Q: An aspartate on one helix of this target, a bacterial four-helix bundle protein, is ringed by hydrogen bonds from the starting nanobody.

The target is: MGIECFEQLDVWQESHQLVLLVYRDTGALPMDEKLGLVSQMRRSAVSVPANIAEGFKRRGTADKIRFYNIAQASLEELRYYFILCRDLEYGIAYDSSVEKAERVGKMLNALIKSIERSL

The starting binder is: QLQLVESGGGLVQAGGSLRLSCTASGSTFGSGWFRQGPGKEREFVASIYVDGDFTYYADSVKGRFTISRDNAKNTLYLQMNSLKSEDTAVYYCAANRIVFSSRNFDHWGKGTRVTVSS

Folding the sequences together gives this model.
Amino acid sequence: MGIECFEQLDVWQESHQLVLLVYRDTGALPMDEKLGLVSQMRRSAVSVPANIAEGFKRRGTADKIRFYNIAQASLEELRYYFILCRDLEYGIAYDSSVEKAERVGKMLNALIKSIERSL
Amino acid sequence: QLQLVESGGGLVQAGGSLRLSCTASGSTFGSGWFRQGPGKEREFVASIYVDGDFTYYADSVKGRFTISRDNAKNTLYLQMNSLKSEDTAVYYCAANRIVFSSRNFDHWGKGTRVTVSS
Repeated sequence: MGIECFEQLDVWQESHQLVLLVYRDTGALPMDEKLGLVSQMRRSAVSVPANIAEGFKRRGTADKIRFYNIAQASLEELRYYFILCRDLEYGIAYDSSVEKAERVGKMLNALIKSIERSL
Repeated sequence: QLQLVESGGGLVQAGGSLRLSCTASGSTFGSGWFRQGPGKEREFVASIYVDGDFTYYADSVKGRFTISRDNAKNTLYLQMNSLKSEDTAVYYCAANRIVFSSRNFDHWGKGTRVTVSS
């Protein structure tokens, strides 16, 4: 019932689903992008829940915020790649991808603010 | 330690309304209501985050129950309308101080009993 692991955080769950969406969508990108945009998108997407998980285990408030802020930055980088894929007409699920990224961003911001308020 | 105290439970006729309150001893990030009926496992009812951006409801109560907060009073509410006999349960307030979860909470109240009669 209590919070014992990062999997129990809504923000982690939503960011993990975003990663799965990115892996699905990038699987259909041109082979020329395999070492380019596919690699960059997957790396930035994975970085979001990875930094949430690490921040969850950090003991200090400043350390937690540092890792959650890295997750925020990775999420913004990923949002850029969605725009790029749309403008290159790569056929990703742009609207749903942006909507999920926005939800994750709101949850991350709220988490950081709650920690700052506890100082 | 964060302390949570529920109030507002009681006996009510089917179709009626009741408002539960939960006062917290300090600030909370997320809070919610769970219930445990006779011989049943505790189940999720509703949850809300401090800024109100996110609210969640169990399917069985959606449209009938409304969760809300008064942050100035550190008080969580559950407005229960169109009550049914299956809503009979002990209702528990739950909260987290910092962590972001709609369904998992570190702190729990003692509960308040709601009985819905036919």

What kind of evidence describes this pair?

A: All structures and binding outcomes here come from a prediction model, not from measurement. Numbering runs sequentially along each chain, following no antibody scheme.

Q: Imagine a binder that differs from the start only by N96→D. How does its affinity compare?

A: Predicted affinity is much lower. Binder N96 only grazes target I3, and the aspartate variant has no reliable pose. So slight a contact doesn't explain the loss.

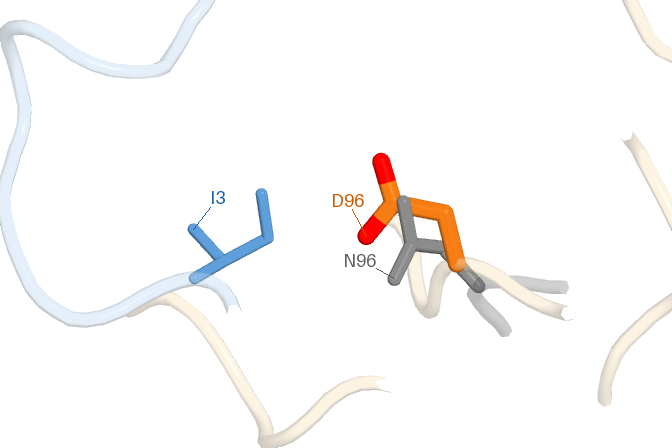
N96→D is overlaid on the earlier pose beside target I3, with the old side chain gray, the new one orange and target residues blue. Dashes in these pictures mark polar contacts in a single prediction; the discussion ignores those that don't recur across predictions.

Q: Does the Y56→G + S102→R variant lose affinity?

A: Yes, a large loss is predicted. Binder S102 hydrogen-bonds to target D10 through backbone and side chain, while binder Y56 brushes target D10, R103 and M107. The variant cannot be placed confidently. Arginine may be too bulky there, but either substitution could be responsible.

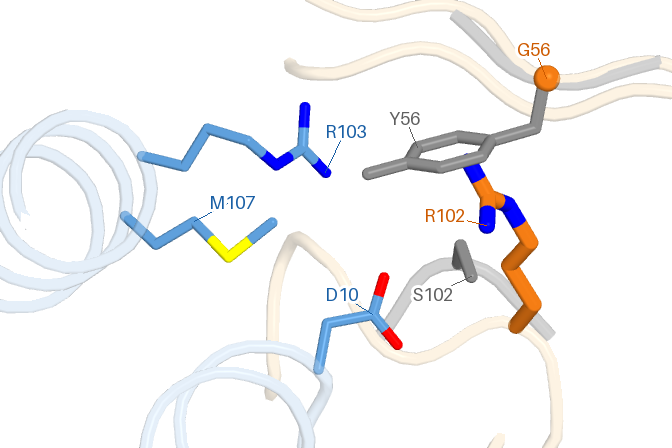
Y56→G + S102→R is overlaid on the earlier pose near target D10, R103 and M107.

Q: Weaker or stronger: the binder with Y49→K?

A: Much weaker, as modelled. Binder Y49 hydrogen-bonds to target D10, and with lysine no dependable pose emerges. An opposite charge apparently cannot replace a hydroxyl held on a rigid ring.

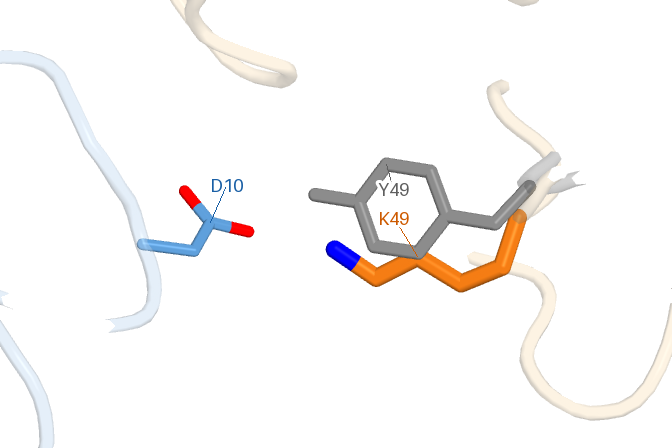
Y49→K is overlaid on the earlier pose beside target D10.

Q: Tell me whether F54→L + F105→Y improves affinity.

A: No, predicted affinity drops sharply. Binder F54 rests against target K106 and M107, and binder F105 shares a backbone hydrogen bond with target M1. The variant's placement is uncertain. Leucine may cover those long side chains less well, though its effect isn't isolated.

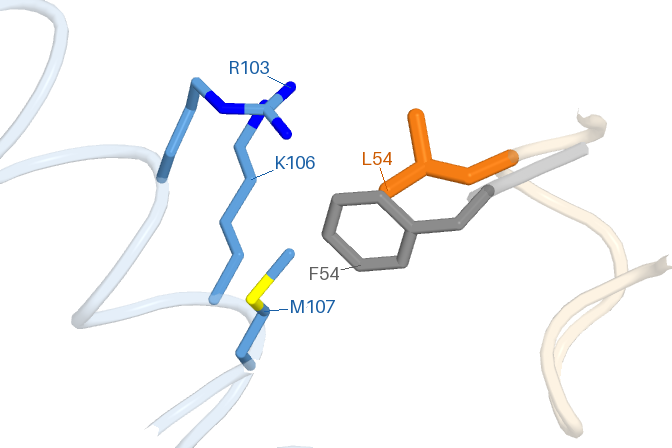
F54→L is overlaid on the earlier pose near target R103, K106 and M107.

Q: After S27→W + I98→A, does the binder bind more or less avidly?

A: Less avidly, the prediction says, and without a clear pose. Binder S27 has no lasting target contact, whereas I98 lies against target I115 and S118 and bonds through its backbone to S114. Alanine plausibly sacrifices packing, but tryptophan could also interfere.

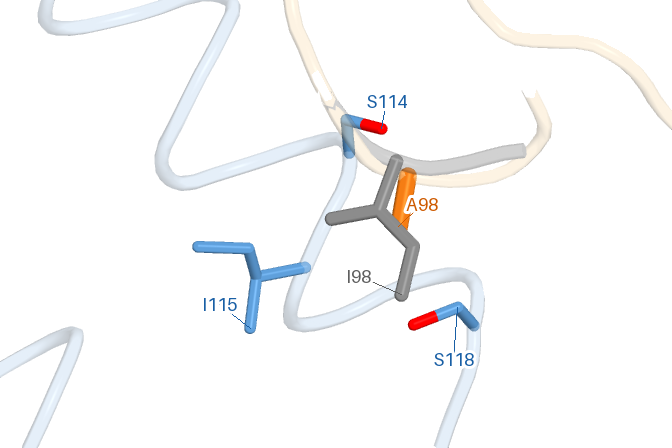
I98→A is shown with target S114, I115 and S118.

Q: Suppose the only changes are I98→Y + N104→V. How does affinity compare?

A: It is computed to be far lower, with no trustworthy pose. Tyrosine may crowd target I115 and S118, while valine removes an amide that sits against target I3 and Q8. This round cannot separate the two.

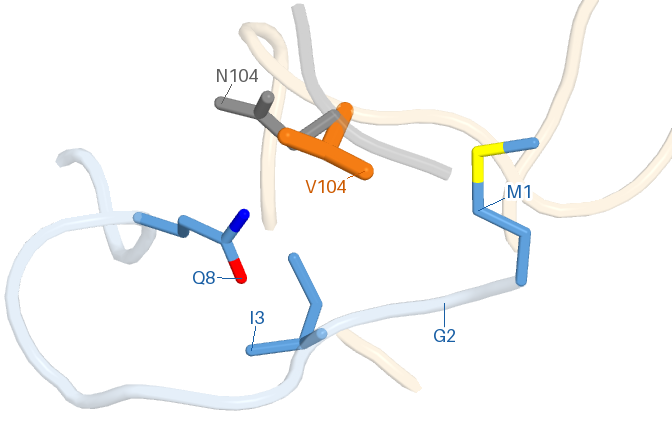
N104→V is shown with target M1, G2, I3 and Q8.

Q: Does S101→D cost affinity?

A: Yes, a great deal in the model. Binder S101 hydrogen-bonds to the backbone of target Q8, and aspartate leaves the pose unresolved. The spot probably suits a small, neutral hydrogen-bond donor.

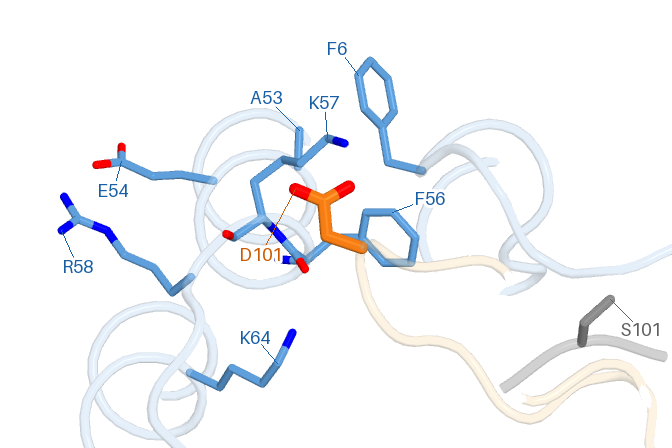
S101→D is overlaid on the earlier pose, with target residues including F56, K57 and K64.

Q: Weaker or stronger with F29→G + V50→W?

A: Much stronger by prediction, so this replaces the start as the working design. Binder F29 lies against target A110, L111 and S114, while glycine merely skims S114. At binder position 50, valine hardly reaches target R117, but tryptophan leans on K113 and R117 and hydrogen-bonds to the A110 backbone.

Its broad ring likely suits the long stems of lysine and arginine, and glycine may make room, though neither substitution earns sole credit. Elsewhere, binder F100 loses packing with target V11 and M107, and binder N104 with target I3.

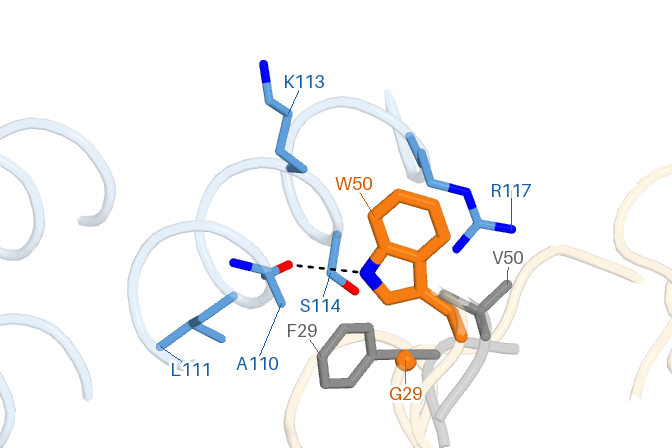
F29→G + V50→W is shown with target A110, L111, K113, S114 and R117.

Q: Does I98→P improve on that working design?

A: No, modelled affinity falls steeply. Proline keeps the backbone bond to target S114 and the packing against I115, trading contact with S118 for S114. Binder N96 and S101 also settle against target I3. These contacts don't explain the loss; proline may strain the loop.

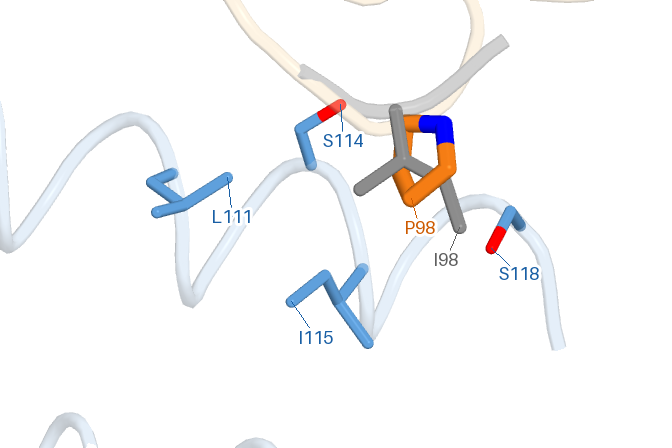
I98→P is shown with target L111, S114, I115 and S118.

Q: With W50→D + F100→N, is binding more or less avid?

A: Far less avid, as predicted. Aspartate forms a salt bridge with target R117 but gives up tryptophan's packing and hydrogen bond. Binder F100 bonds backbone to backbone with target D10 and presses on A110, L111 and S114, whereas asparagine only brushes I3 and A110. A charge pair seems poor compensation for both rings.

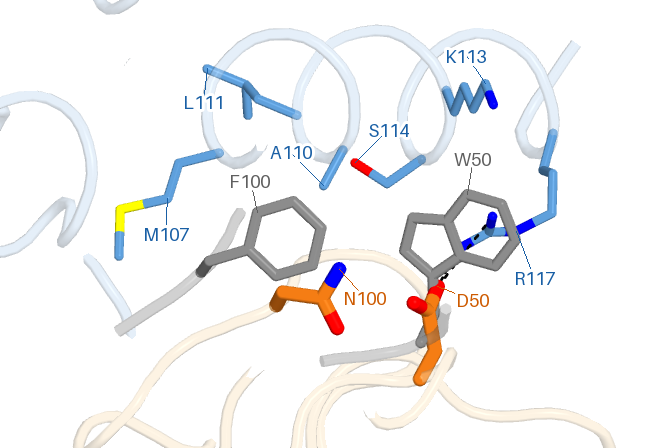
W50→D + F100→N is shown with target residues including A110, L111 and R117.

Q: Picture the working design with just F100→Y. How does it compare?

A: Its predicted affinity is higher, and the substitution is carried forward. The backbone bond to target D10 and contact with L111 remain, while the ring exchanges target A110 and S114 for I3, L9 and F56. The hydroxyl seems to favor a better seat among these hydrophobic residues, though it shows no hydrogen bond of its own.

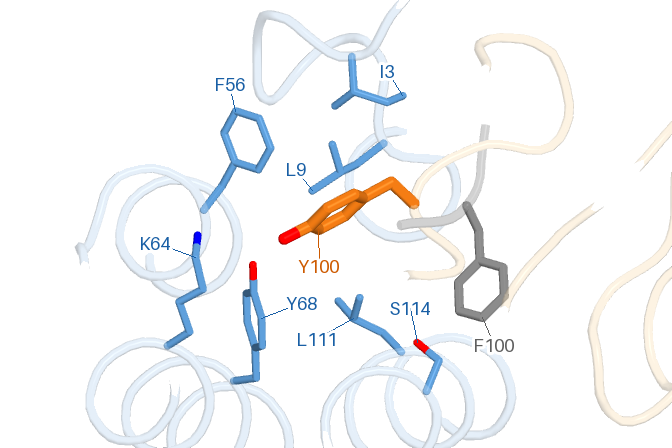
F100→Y is shown with target residues including I3, L9, F56 and L111.

Q: Does D51→G + S101→K lose affinity?

A: Yes, heavily, according to the model, and no convincing pose remains. Binder D51 scarcely meets target A110, while S101 bonds to the target Q8 backbone. Losing that serine may matter, as with S101→D, but glycine could also loosen its own loop.

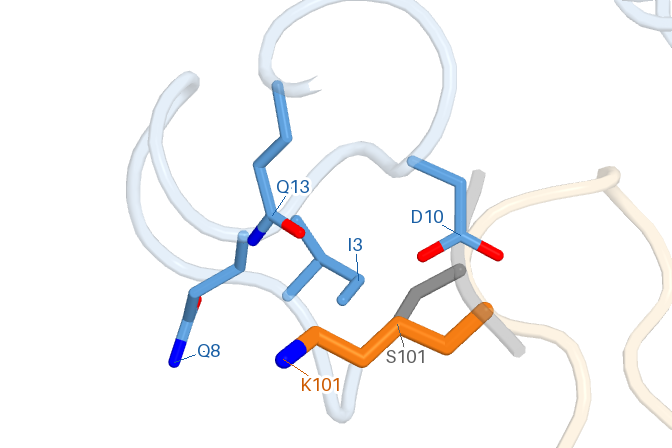
S101→K is shown with target I3, Q8, D10 and Q13.

Q: Is the binder weaker or stronger with Y100→Q?

A: Weaker, by prediction. Glutamine only grazes target D10, A110 and L111, losing tyrosine's packing and backbone bond. The backbone bond to target S114 also passes from binder V99 to I98. A flexible polar chain probably fills this hydrophobic site poorly.

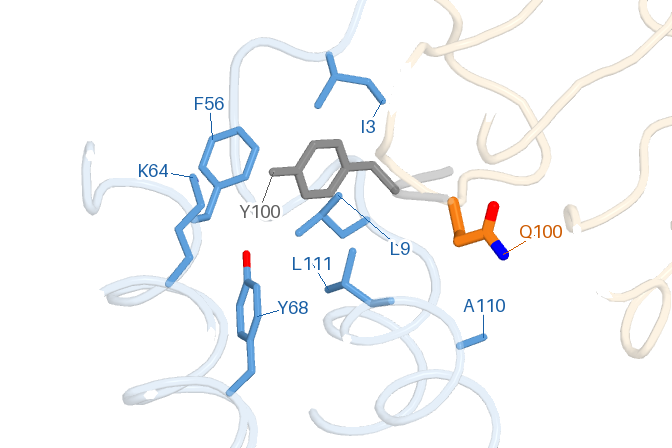
Y100→Q is shown with target residues including I3, L9, F56 and L111.

Q: Tell me whether G29→L + W50→N raises affinity.

A: No, computed affinity drops greatly, and the pose becomes uncertain. Binder G29 has only glancing contact with target S114 and R117, while W50 covers K113 and R117. Asparagine may be too small, leucine may crowd the site, or both.

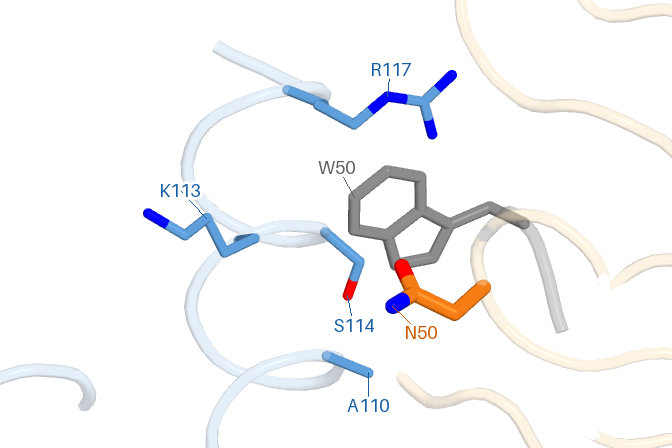
W50→N is overlaid on the earlier pose near target A110, K113, S114 and R117.

Q: After N104→Q, does it bind more or less avidly?

A: Apparently neither; predicted binding is about the same, and the working design keeps N104. Both amides rest against target Q8. Glutamine adds a hydrogen bond to it, perhaps offset by the lost bonds from binder S101 to target Q8 and binder F105 to target M1.

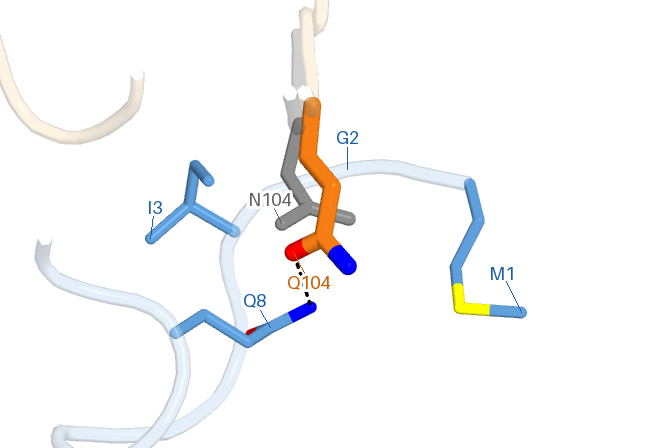
N104→Q is shown with target M1, G2, I3 and Q8.

Q: Imagine S102→P alone. Where does affinity stand?

A: Far lower, in the prediction. Proline touches target D10 but loses serine's hydrogen bonds to it, having neither a hydroxyl nor a backbone NH. That likely drives the loss. Binder Y100 also parts from target F56, and binder S101 loses its bond to target Q8.

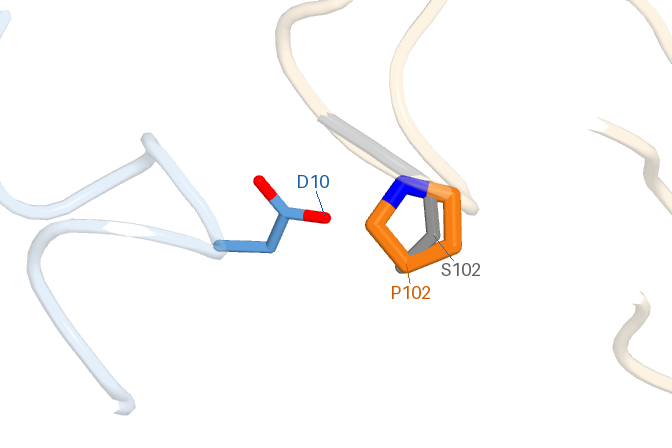
S102→P is shown with target D10.

Q: Does the I98→T + Y100→F variant lose affinity?

A: Yes, the expected loss is large. Threonine stays against target I115 and gains a backbone bond to S114 as binder V99 loses its own. Phenylalanine keeps the backbone bond to target D10 but none of tyrosine's packing. Undoing F100→Y probably hurts, and threonine may add to that.

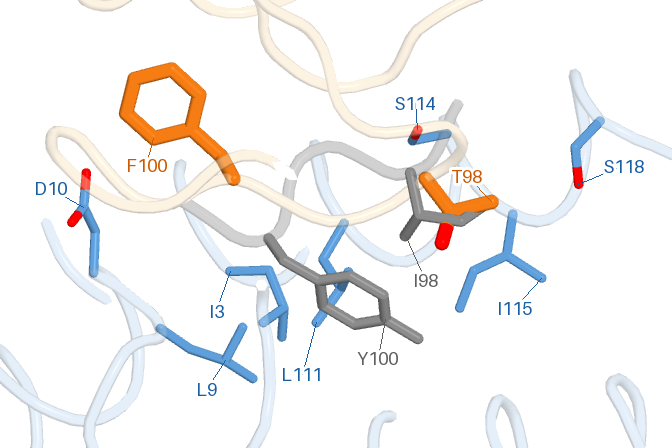
I98→T + Y100→F is shown with target residues including D10, L111, S114 and I115.

Q: Which design is best overall?

A: The one carrying F29→G + V50→W + F100→Y, predicted to bind far better than the start, with a confidently modelled interface.

Its sequence is: QLQLVESGGGLVQAGGSLRLSCTASGSTGGSGWFRQGPGKEREFVASIYWDGDFTYYADSVKGRFTISRDNAKNTLYLQMNSLKSEDTAVYYCAANRIVYSSRNFDHWGKGTRVTVSS

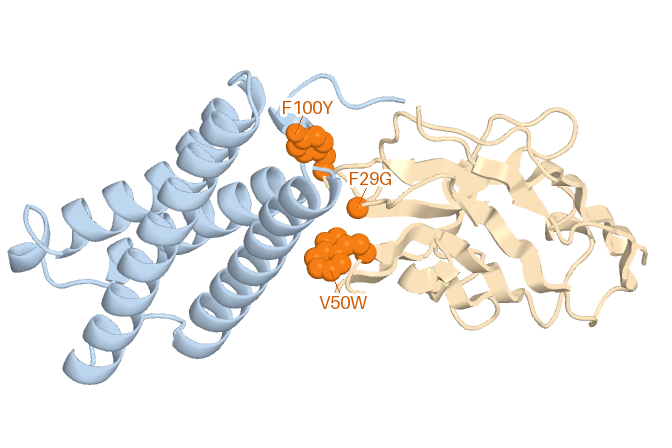
The final complex has the target in pale blue, the binder in pale orange and the side chains changed from the start as orange spheres.

Q: What does this target want from a binder?

A: The predictions favor tyrosine at binder position 100, against target I3, L9, F56 and L111. They favor tryptophan at binder position 50, across target K113 and R117, accompanied by glycine at 29. Neutral hydroxyls suit the polar part, with binder Y49 and S102 bonding to target D10, and binder S101 to the target Q8 backbone.

They also support keeping binder I98 against target I115 and, less certainly, binder F54 against target K106 and M107. Binder position 104 accepts either amide. They disfavor charge at binder 49, 96 or 101, proline at 98 or 102, and smaller polar replacements for the rings at 50 and 100.